Mutating an antibody Fv against an archaeal Toprim protein

Our target is a Toprim domain-containing protein from unclassified Candidatus Bathyarchaeota, possibly just one domain of it.

Target, whose residues appear without a chain label: MPSIYLNRLSKEERRKLEIYRDLESLAYEMNLTLDAVIVEGSHDKATLKSLGFKIPILQVSCGRTFNQIVDDMVEKFKKVAILTDFDEEGERISRKLTELMERGGVKVDSFYRNSFKKLMKEAGLTTLESIYTLKQELFSRT

Starting Fv, with VH and VL each numbered sequentially: VH: QVQLKESGPGLVAPSQSLSITCTVSGLSGTIIVFNWVRQPPGKGLEWLGMIFNTSNPHYNSTLKSRLSISKDNSKSQIFLKMNSLQTIDDARYYCVRIELDGVPTLYWGQGTLVTVSA VL: QAVVTQESALTTSPGETVTLTCRSSTGAVADGKLVNWVQEKPDHLFTGLIGAISNREPGVPARFSGSLIGDKAALTITGAQTEDEAIYFCALYYNGLSVFGGGTKLTVL

Here is the predicted structure of the unmutated complex.
Amino acid sequence: MPSIYLNRLSKEERRKLEIYRDLESLAYEMNLTLDAVIVEGSHDKATLKSLGFKIPILQVSCGRTFNQIVDDMVEKFKKVAILTDFDEEGERISRKLTELMERGGVKVDSFYRNSFKKLMKEAGLTTLESIYTLKQELFSRT
Amino acid sequence: QVQLKESGPGLVAPSQSLSITCTVSGLSGTIIVFNWVRQPPGKGLEWLGMIFNTSNPHYNSTLKSRLSISKDNSKSQIFLKMNSLQTIDDARYYCVRIELDGVPTLYWGQGTLVTVSA
Amino acid sequence: QAVVTQESALTTSPGETVTLTCRSSTGAVADGKLVNWVQEKPDHLFTGLIGAISNREPGVPARFSGSLIGDKAALTITGAQTEDEAIYFCALYYNGLSVFGGGTKLTVL
């Protein structure tokens, strides 16, 4: 984990650092409890990797249809989470993919999506990509 | 110097509950999961469950109805509670810390012996 | 339900290279999985050796290494020593559970 200079952080920055470490902890927990996670785009995938994800991260915006993505996942994975953005469009994608995946016999875990949503709301964030920006703001002095 | 010390009752009457406390010293700001593991006499290791920084516990599926794992971060303590003990629960019980980031590292306690006797 | 399989016993000689394996009934052990190797010596002394497949813990002798061989996790001891006589367990994390293998008793003669 990159080091930070705690004595130079404001109270708000310390709060955001704590939230970031909770997000990292969720990522490592998901490595141990899920088979894969789905995000919207390549920036989201990179963001999750920077949090410590080690399980497969699949992108919706990879040139394949939702059905193609689901067909591939049904063969490989039993339990997944969907970490699309927490705006209206991201929630719509999450609902559609959940429907298709569960119809195909893949369990979609909602606990981790809800946990991310809660933590990100506490940090004032709505997109996964913004977690990377937060990381840069907290650790830029290294 | 990360150190783990289990403290338990030693002897437990059948059908009673077991409570074990793991006290941790030498902590750093790493990403940590704590595991409870037991070894019955002359047998291998059995994983009981784990708890993450989020305080989200996960349990051995065959034992989960009898288990509760929790923690108190202010005291650096991890707790195992097991109900309805029987002689098959005779074992040495271990608290095992796993640091998940950086160089993954396991820290084992010395364990505490629990005997269920009539 | 996942079953983790290890060789029950292996015999080697001082200076030889020996490899212990760890196979999961649920499929290939692959990158991104947490696999730990632990040594048990007399009086219930447990020492972590390898974390996350290949990461040797601080203070563990360099003769111990972890890897993937095909679809299995492997612990290799290069130049075995008499003090390496012990029982070796692997633990695999899978779907929110952890499962220990039955342990491999290594004899060094």

Nothing here is measured: every structure and every effect on binding is a prediction.

We begin with VH I31K in CDR-H1 and VL L34V in CDR-L1, and predicted binding is much weaker. Originally, VH Ile31 rests against Glu24, Ser25 and Tyr28 on a target helix, and VL Leu34 touches Leu32. The mutant cannot be placed reliably on the target, so we have no new contacts to explain the drop. The starting design remains our baseline, the best so far.

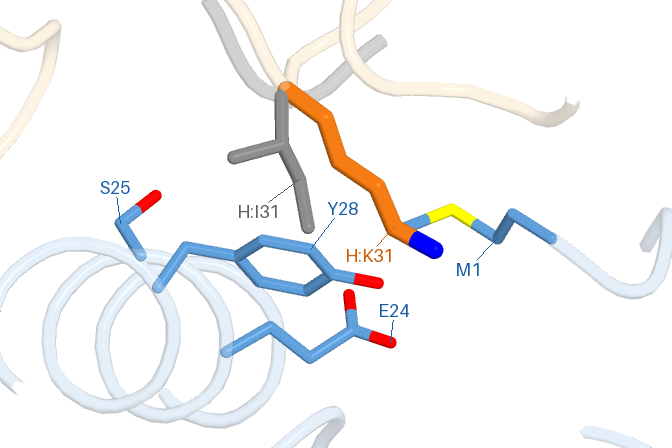
VH I31K laid onto the earlier pose near Met1, Glu24, Ser25 and Tyr28, with the old side chain gray, the new one orange and target residues blue. Each close-up shows one of several predicted models, with close polar atoms joined by dashes; the text follows the consensus of the predictions, so the two can differ.

Next, VH F52W in CDR-H2 gives a poorer predicted binder. Phenylalanine lies against Glu29 and Leu32; tryptophan keeps both and also reaches Tyr28. The contacts do not explain the loss, although the larger ring may fit less comfortably.

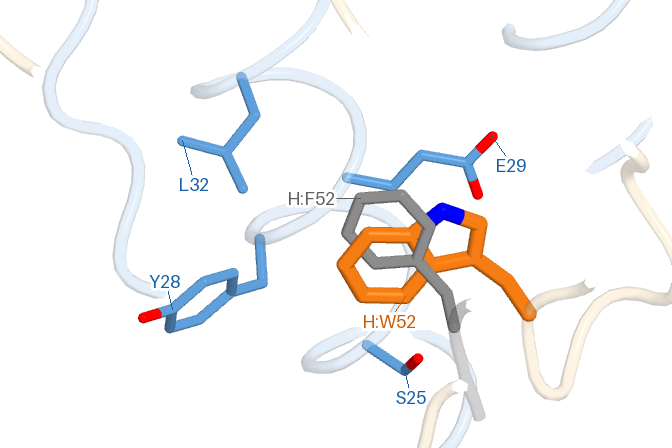
VH F52W with Ser25, Tyr28, Glu29 and Leu32.

Pairing VH L100F in CDR-H3 with VL G96N in CDR-L3 scores below the baseline. Leucine sits on Tyr28, whereas phenylalanine meets Glu24, and VL Leu34 picks up Tyr28. Asparagine touches Thr33 but lacks the glycine's backbone hydrogen bond to Leu32. Either loss could matter.

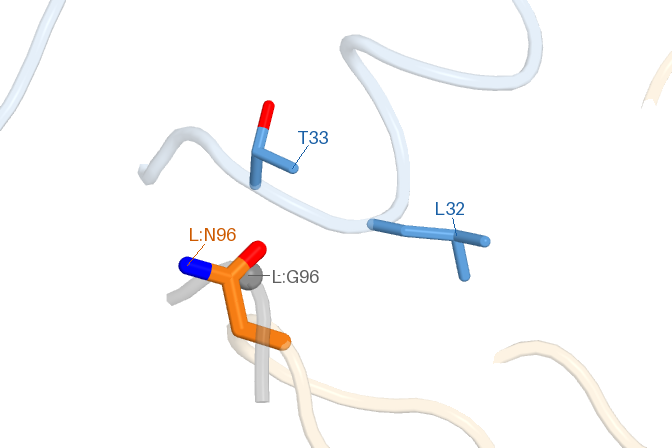
VL G96N beside Leu32 and Thr33.

With VH T54S in CDR-H2, predicted binding is improved. Serine keeps the threonine's hydrogen bond to Glu29 and adds contact with Phe111. VH Asn56 gains a hydrogen bond to Tyr112, and VL Asn95 a backbone one to Leu32. Removing a methyl group while keeping the hydroxyl perhaps lets the loops settle closer. This becomes the baseline.

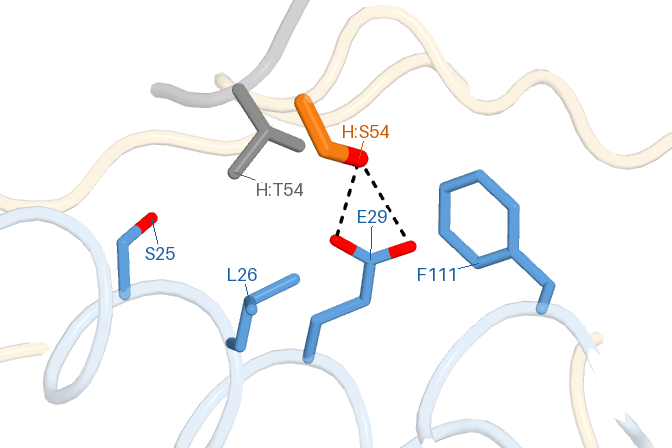
VH T54S among Ser25, Leu26, Glu29 and Phe111.

Now take VH I31T with VH N56T: predicted binding is reduced. Of the isoleucine's three partners, threonine retains only Tyr28. VH Thr56 merely grazes Glu29 and Phe111, without the asparagine's hydrogen bonds to Glu29 and Tyr112. VH His58 also leaves Thr33, and VL Asn95 loses a hydrogen bond to Asp35. Both threonines may lack the necessary reach.

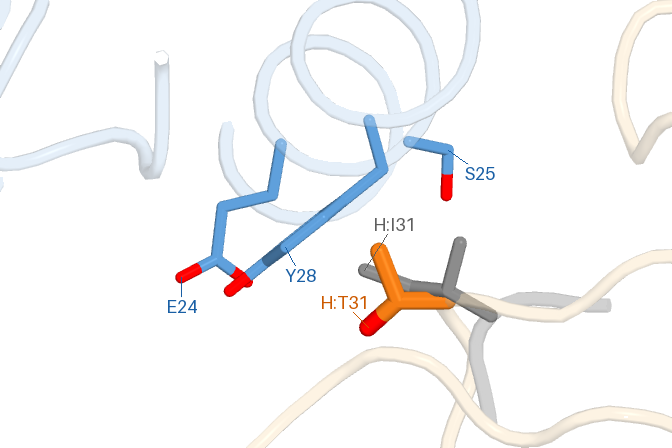
VH I31T facing Glu24, Ser25 and Tyr28.

VH L100T on its own makes a far poorer predicted binder. In the baseline, leucine spans Tyr28 and Leu32, but threonine reaches only Tyr28, and the bond from VL Asn95 to Asp35 disappears. New contacts from VH Phe52 to Tyr28 and VH Asn53 to Ser25 do not compensate. I infer that this hydrophobic patch suits leucine's length and shape.

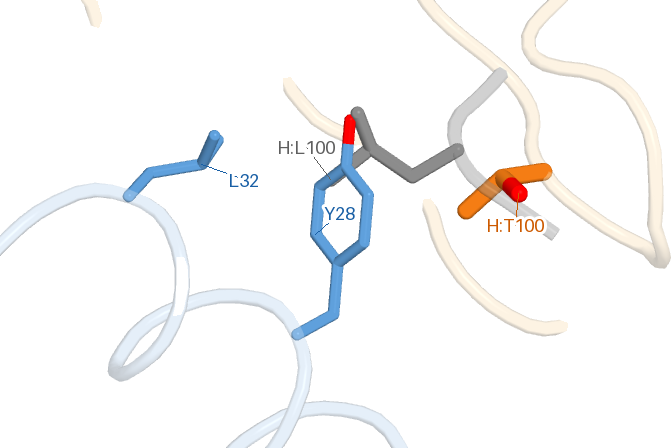
VH L100T with Tyr28 and Leu32.

In CDR-L3, VL Y94L plus VL G96Y scores far below the baseline. VL Tyr94 only brushes Leu32 and Asp35, and leucine finds no lasting partner. The Fv adopts another pose, with VL Tyr96 hydrogen bonding to Glu29 and lying against Phe111 in place of the glycine's backbone bond to Leu32. The original arrangement may have no room for that ring.

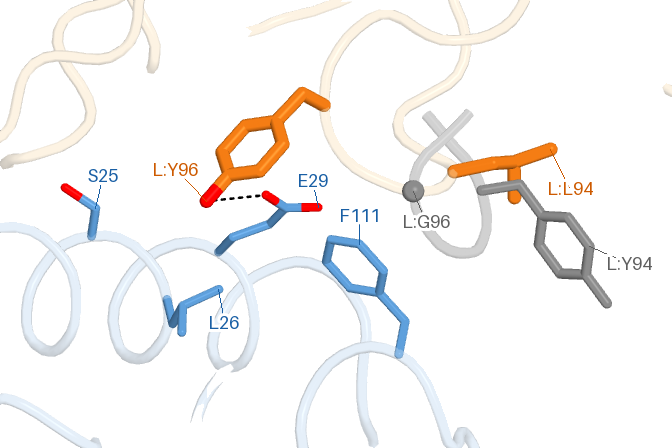
VL G96Y and Y94L near Ser25, Leu26, Glu29 and Phe111, with the old binder laid onto the new pose.

For VH L100R with VL N95P, predicted binding is much weaker. Again the pose changes. Arginine keeps Tyr28, hydrogen bonds to Ser25 and forms a salt bridge with Glu29, but gives up Leu32. Proline touches Phe111 and loses the asparagine's bonds to Leu32 and Asp35; it has neither a backbone NH nor a polar side chain. Notice that both positions let go of Leu32.

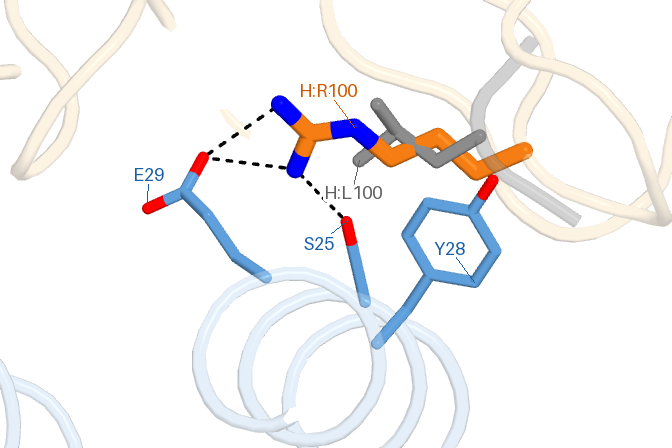
VH L100R near Ser25, Tyr28 and Glu29, with the old binder laid onto the new pose.

The following step combines VH I31H, VH S54P and VL G32W, and is inferior by the score. Histidine keeps Glu24 and Tyr28 but not Ser25. Proline, lacking a hydroxyl, abandons Glu29 and Phe111. In CDR-L1, tryptophan makes no stable contact where glycine skims Asn31 and Lys54. VL gains hydrogen bonds to Asn31, Leu32 and Asp35, but those from VH Asn53 to Ser25 and VL Gly96 to Leu32 vanish. The loosened CDR-H2 is a plausible cause.

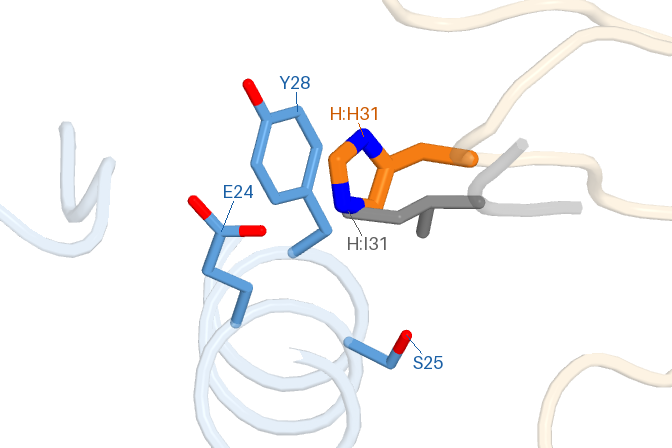
VH I31H against Glu24, Ser25 and Tyr28.

Then come VH D101K, VL G32R and VL N95R, and predicted binding is stronger. In CDR-H3, lysine keeps the aspartate's contact with Tyr28 and adds a salt bridge to Glu24. VL Arg32 rests against Lys54, which glycine hardly reaches. VL Arg95 trades the asparagine's hydrogen bonds to Leu32 and Asp35 for a salt bridge with Asp35 and contact with Lys78. Complementing the target's acids probably helps, though we cannot divide the credit. All three carry forward.

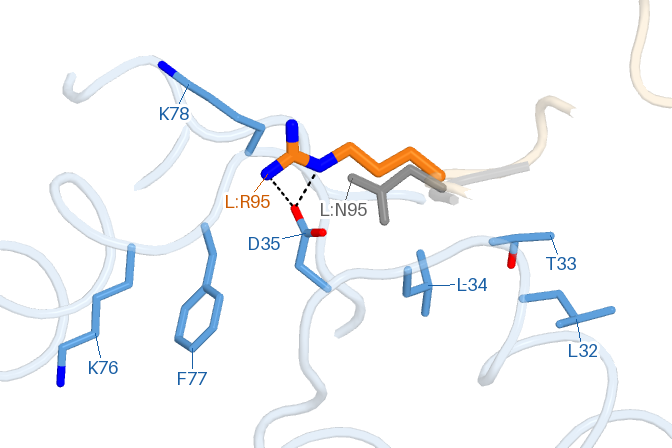
VL N95R amid target Leu32, Thr33, Leu34, Asp35, Lys76, Phe77 and Lys78.

VH I31P together with VH N56R scores above that baseline. Proline covers Glu24, Ser25 and Tyr28 just as isoleucine does, and may stiffen the loop. Arginine gives up the asparagine's bond to Glu29, keeps Phe111 and Tyr112, and is long enough to form a salt bridge with Asp109. VH Asn53 now also packs against Ser25, and VL Arg95 makes the backbone bond to Leu32. We keep both mutations, without knowing their separate effects.

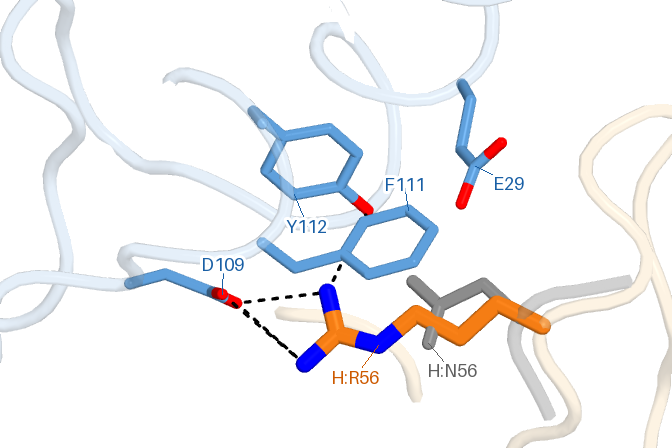
VH N56R with Glu29, Asp109, Phe111 and Tyr112.

With VH N53P and VL G96P, predicted binding is reduced. The prolines forfeit the hydrogen bonds of VH Asn53 to Ser25 and VL Gly96 to Leu32, leaving only glancing contacts. VH Arg56 loses Tyr112 and approaches the like-charged Lys79. New bonds from VH Ser54 to Glu29 and VL Tyr93 to Leu32 apparently cannot make up the difference.

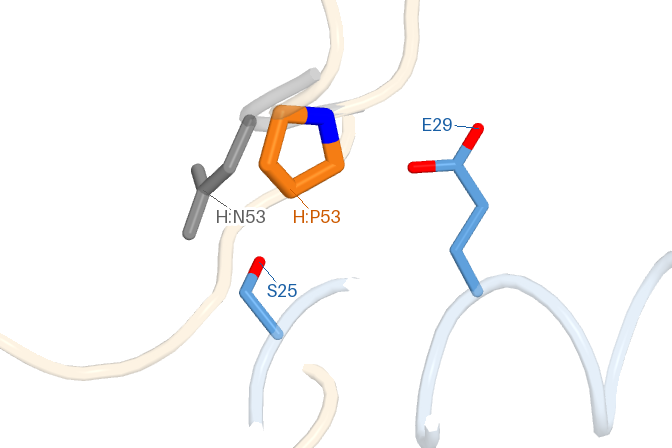
VH N53P next to Ser25 and Glu29.

VH R56H with VH K101Y is a poorer predicted binder. Histidine stays on Phe111 and hydrogen bonds to Glu29, but loses Asp109 and Tyr112. Tyrosine keeps Tyr28 and drops Glu24. Two salt bridges go at once, which probably accounts for the decline.

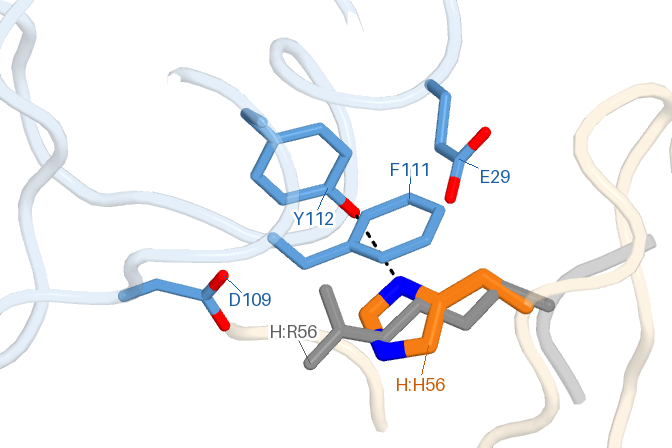
VH R56H with Glu29, Asp109, Phe111 and Tyr112.

Combining VH P31I and VH F52G leaves the design far inferior by the score. Isoleucine makes just a backbone hydrogen bond to Ser25, in place of the proline's packing. Glycine scarcely meets Glu29, where the ring covers Glu29, Leu32 and Thr33. VH Leu100 also slips off Leu32, and VH Lys101 loses its packing on Glu24. Since isoleucine serves in earlier baselines, I suspect the missing ring.

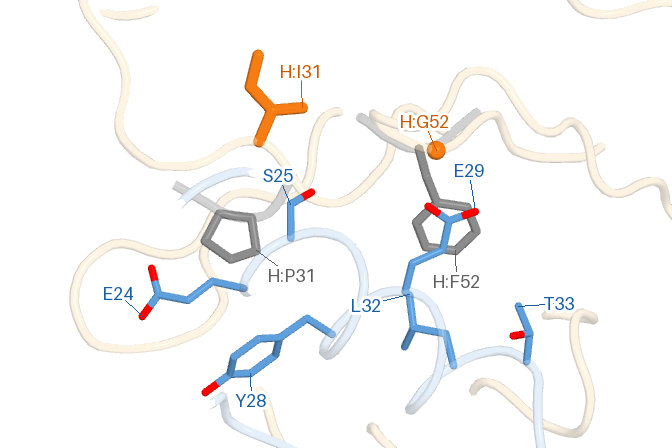
VH P31I and F52G along Glu24, Ser25, Tyr28, Glu29, Leu32 and Thr33.

With VH F52L, VH K101D and VL R95N, predicted binding is greatly reduced. Leucine holds Glu29 but neither Leu32 nor Thr33. Aspartate loses the Glu24 salt bridge and hardly touches Tyr28. Asparagine retains only a hydrogen bond to Asp35, losing the salt bridge, Lys78 and Leu32. VH Leu100 again leaves Leu32, suggesting that it relies on the ring of VH Phe52.

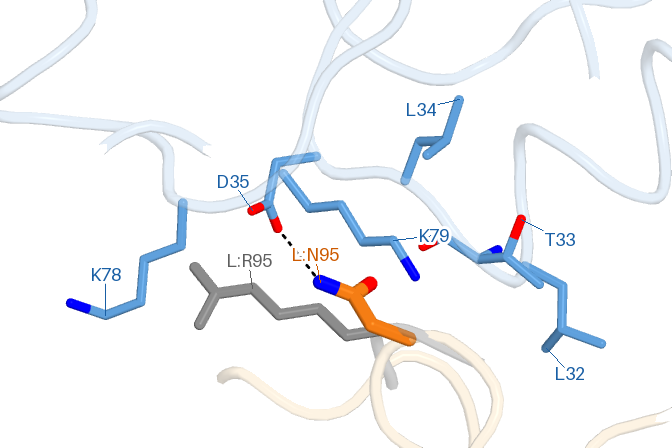
VL R95N near target Leu32, Thr33, Leu34, Asp35, Lys78 and Lys79.

The best design overall therefore carries VH I31P, T54S, N56R and D101K, with VL G32R and N95R. It scores far above the start, and its interface is predicted with confidence.

Final Fv: VH: QVQLKESGPGLVAPSQSLSITCTVSGLSGTPIVFNWVRQPPGKGLEWLGMIFNSSRPHYNSTLKSRLSISKDNSKSQIFLKMNSLQTIDDARYYCVRIELKGVPTLYWGQGTLVTVSA VL: QAVVTQESALTTSPGETVTLTCRSSTGAVADRKLVNWVQEKPDHLFTGLIGAISNREPGVPARFSGSLIGDKAALTITGAQTEDEAIYFCALYYRGLSVFGGGTKLTVL

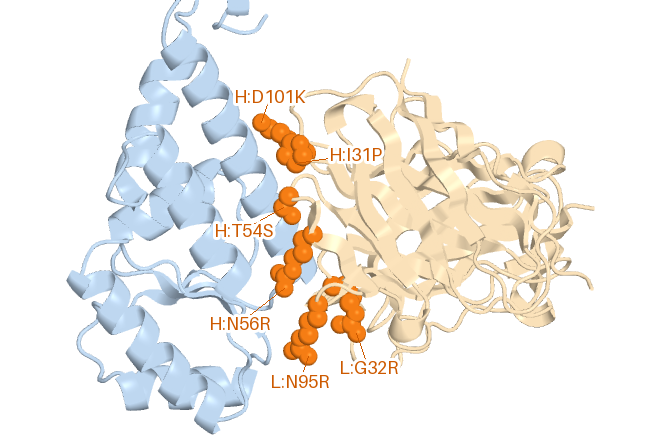
The final complex, with the target pale blue, the binder pale orange and side chains that differ from the start as orange spheres.

So what does this target want? The predictions favor a close hydrophobic fit around Tyr28 and Leu32, from phenylalanine at VH 52 and leucine at VH 100 and VL 34, with proline or isoleucine at VH 31 lying along the helix. They favor small polar side chains, VH Asn53 and VH Ser54, for Ser25 and Glu29, and backbone bonds to Leu32 from VL 95 and VL Gly96. Around that core they favor long, positive side chains: VH Lys101 for Glu24, VH Arg56 for Asp109 and VL Arg95 for Asp35, although these were only tried alongside other mutations.

The predictions argue against resizing VH Phe52, replacing VH Leu100 or VL Gly96, and putting proline where a hydrogen bond is needed. They also discourage any new contact that costs the hold on Leu32.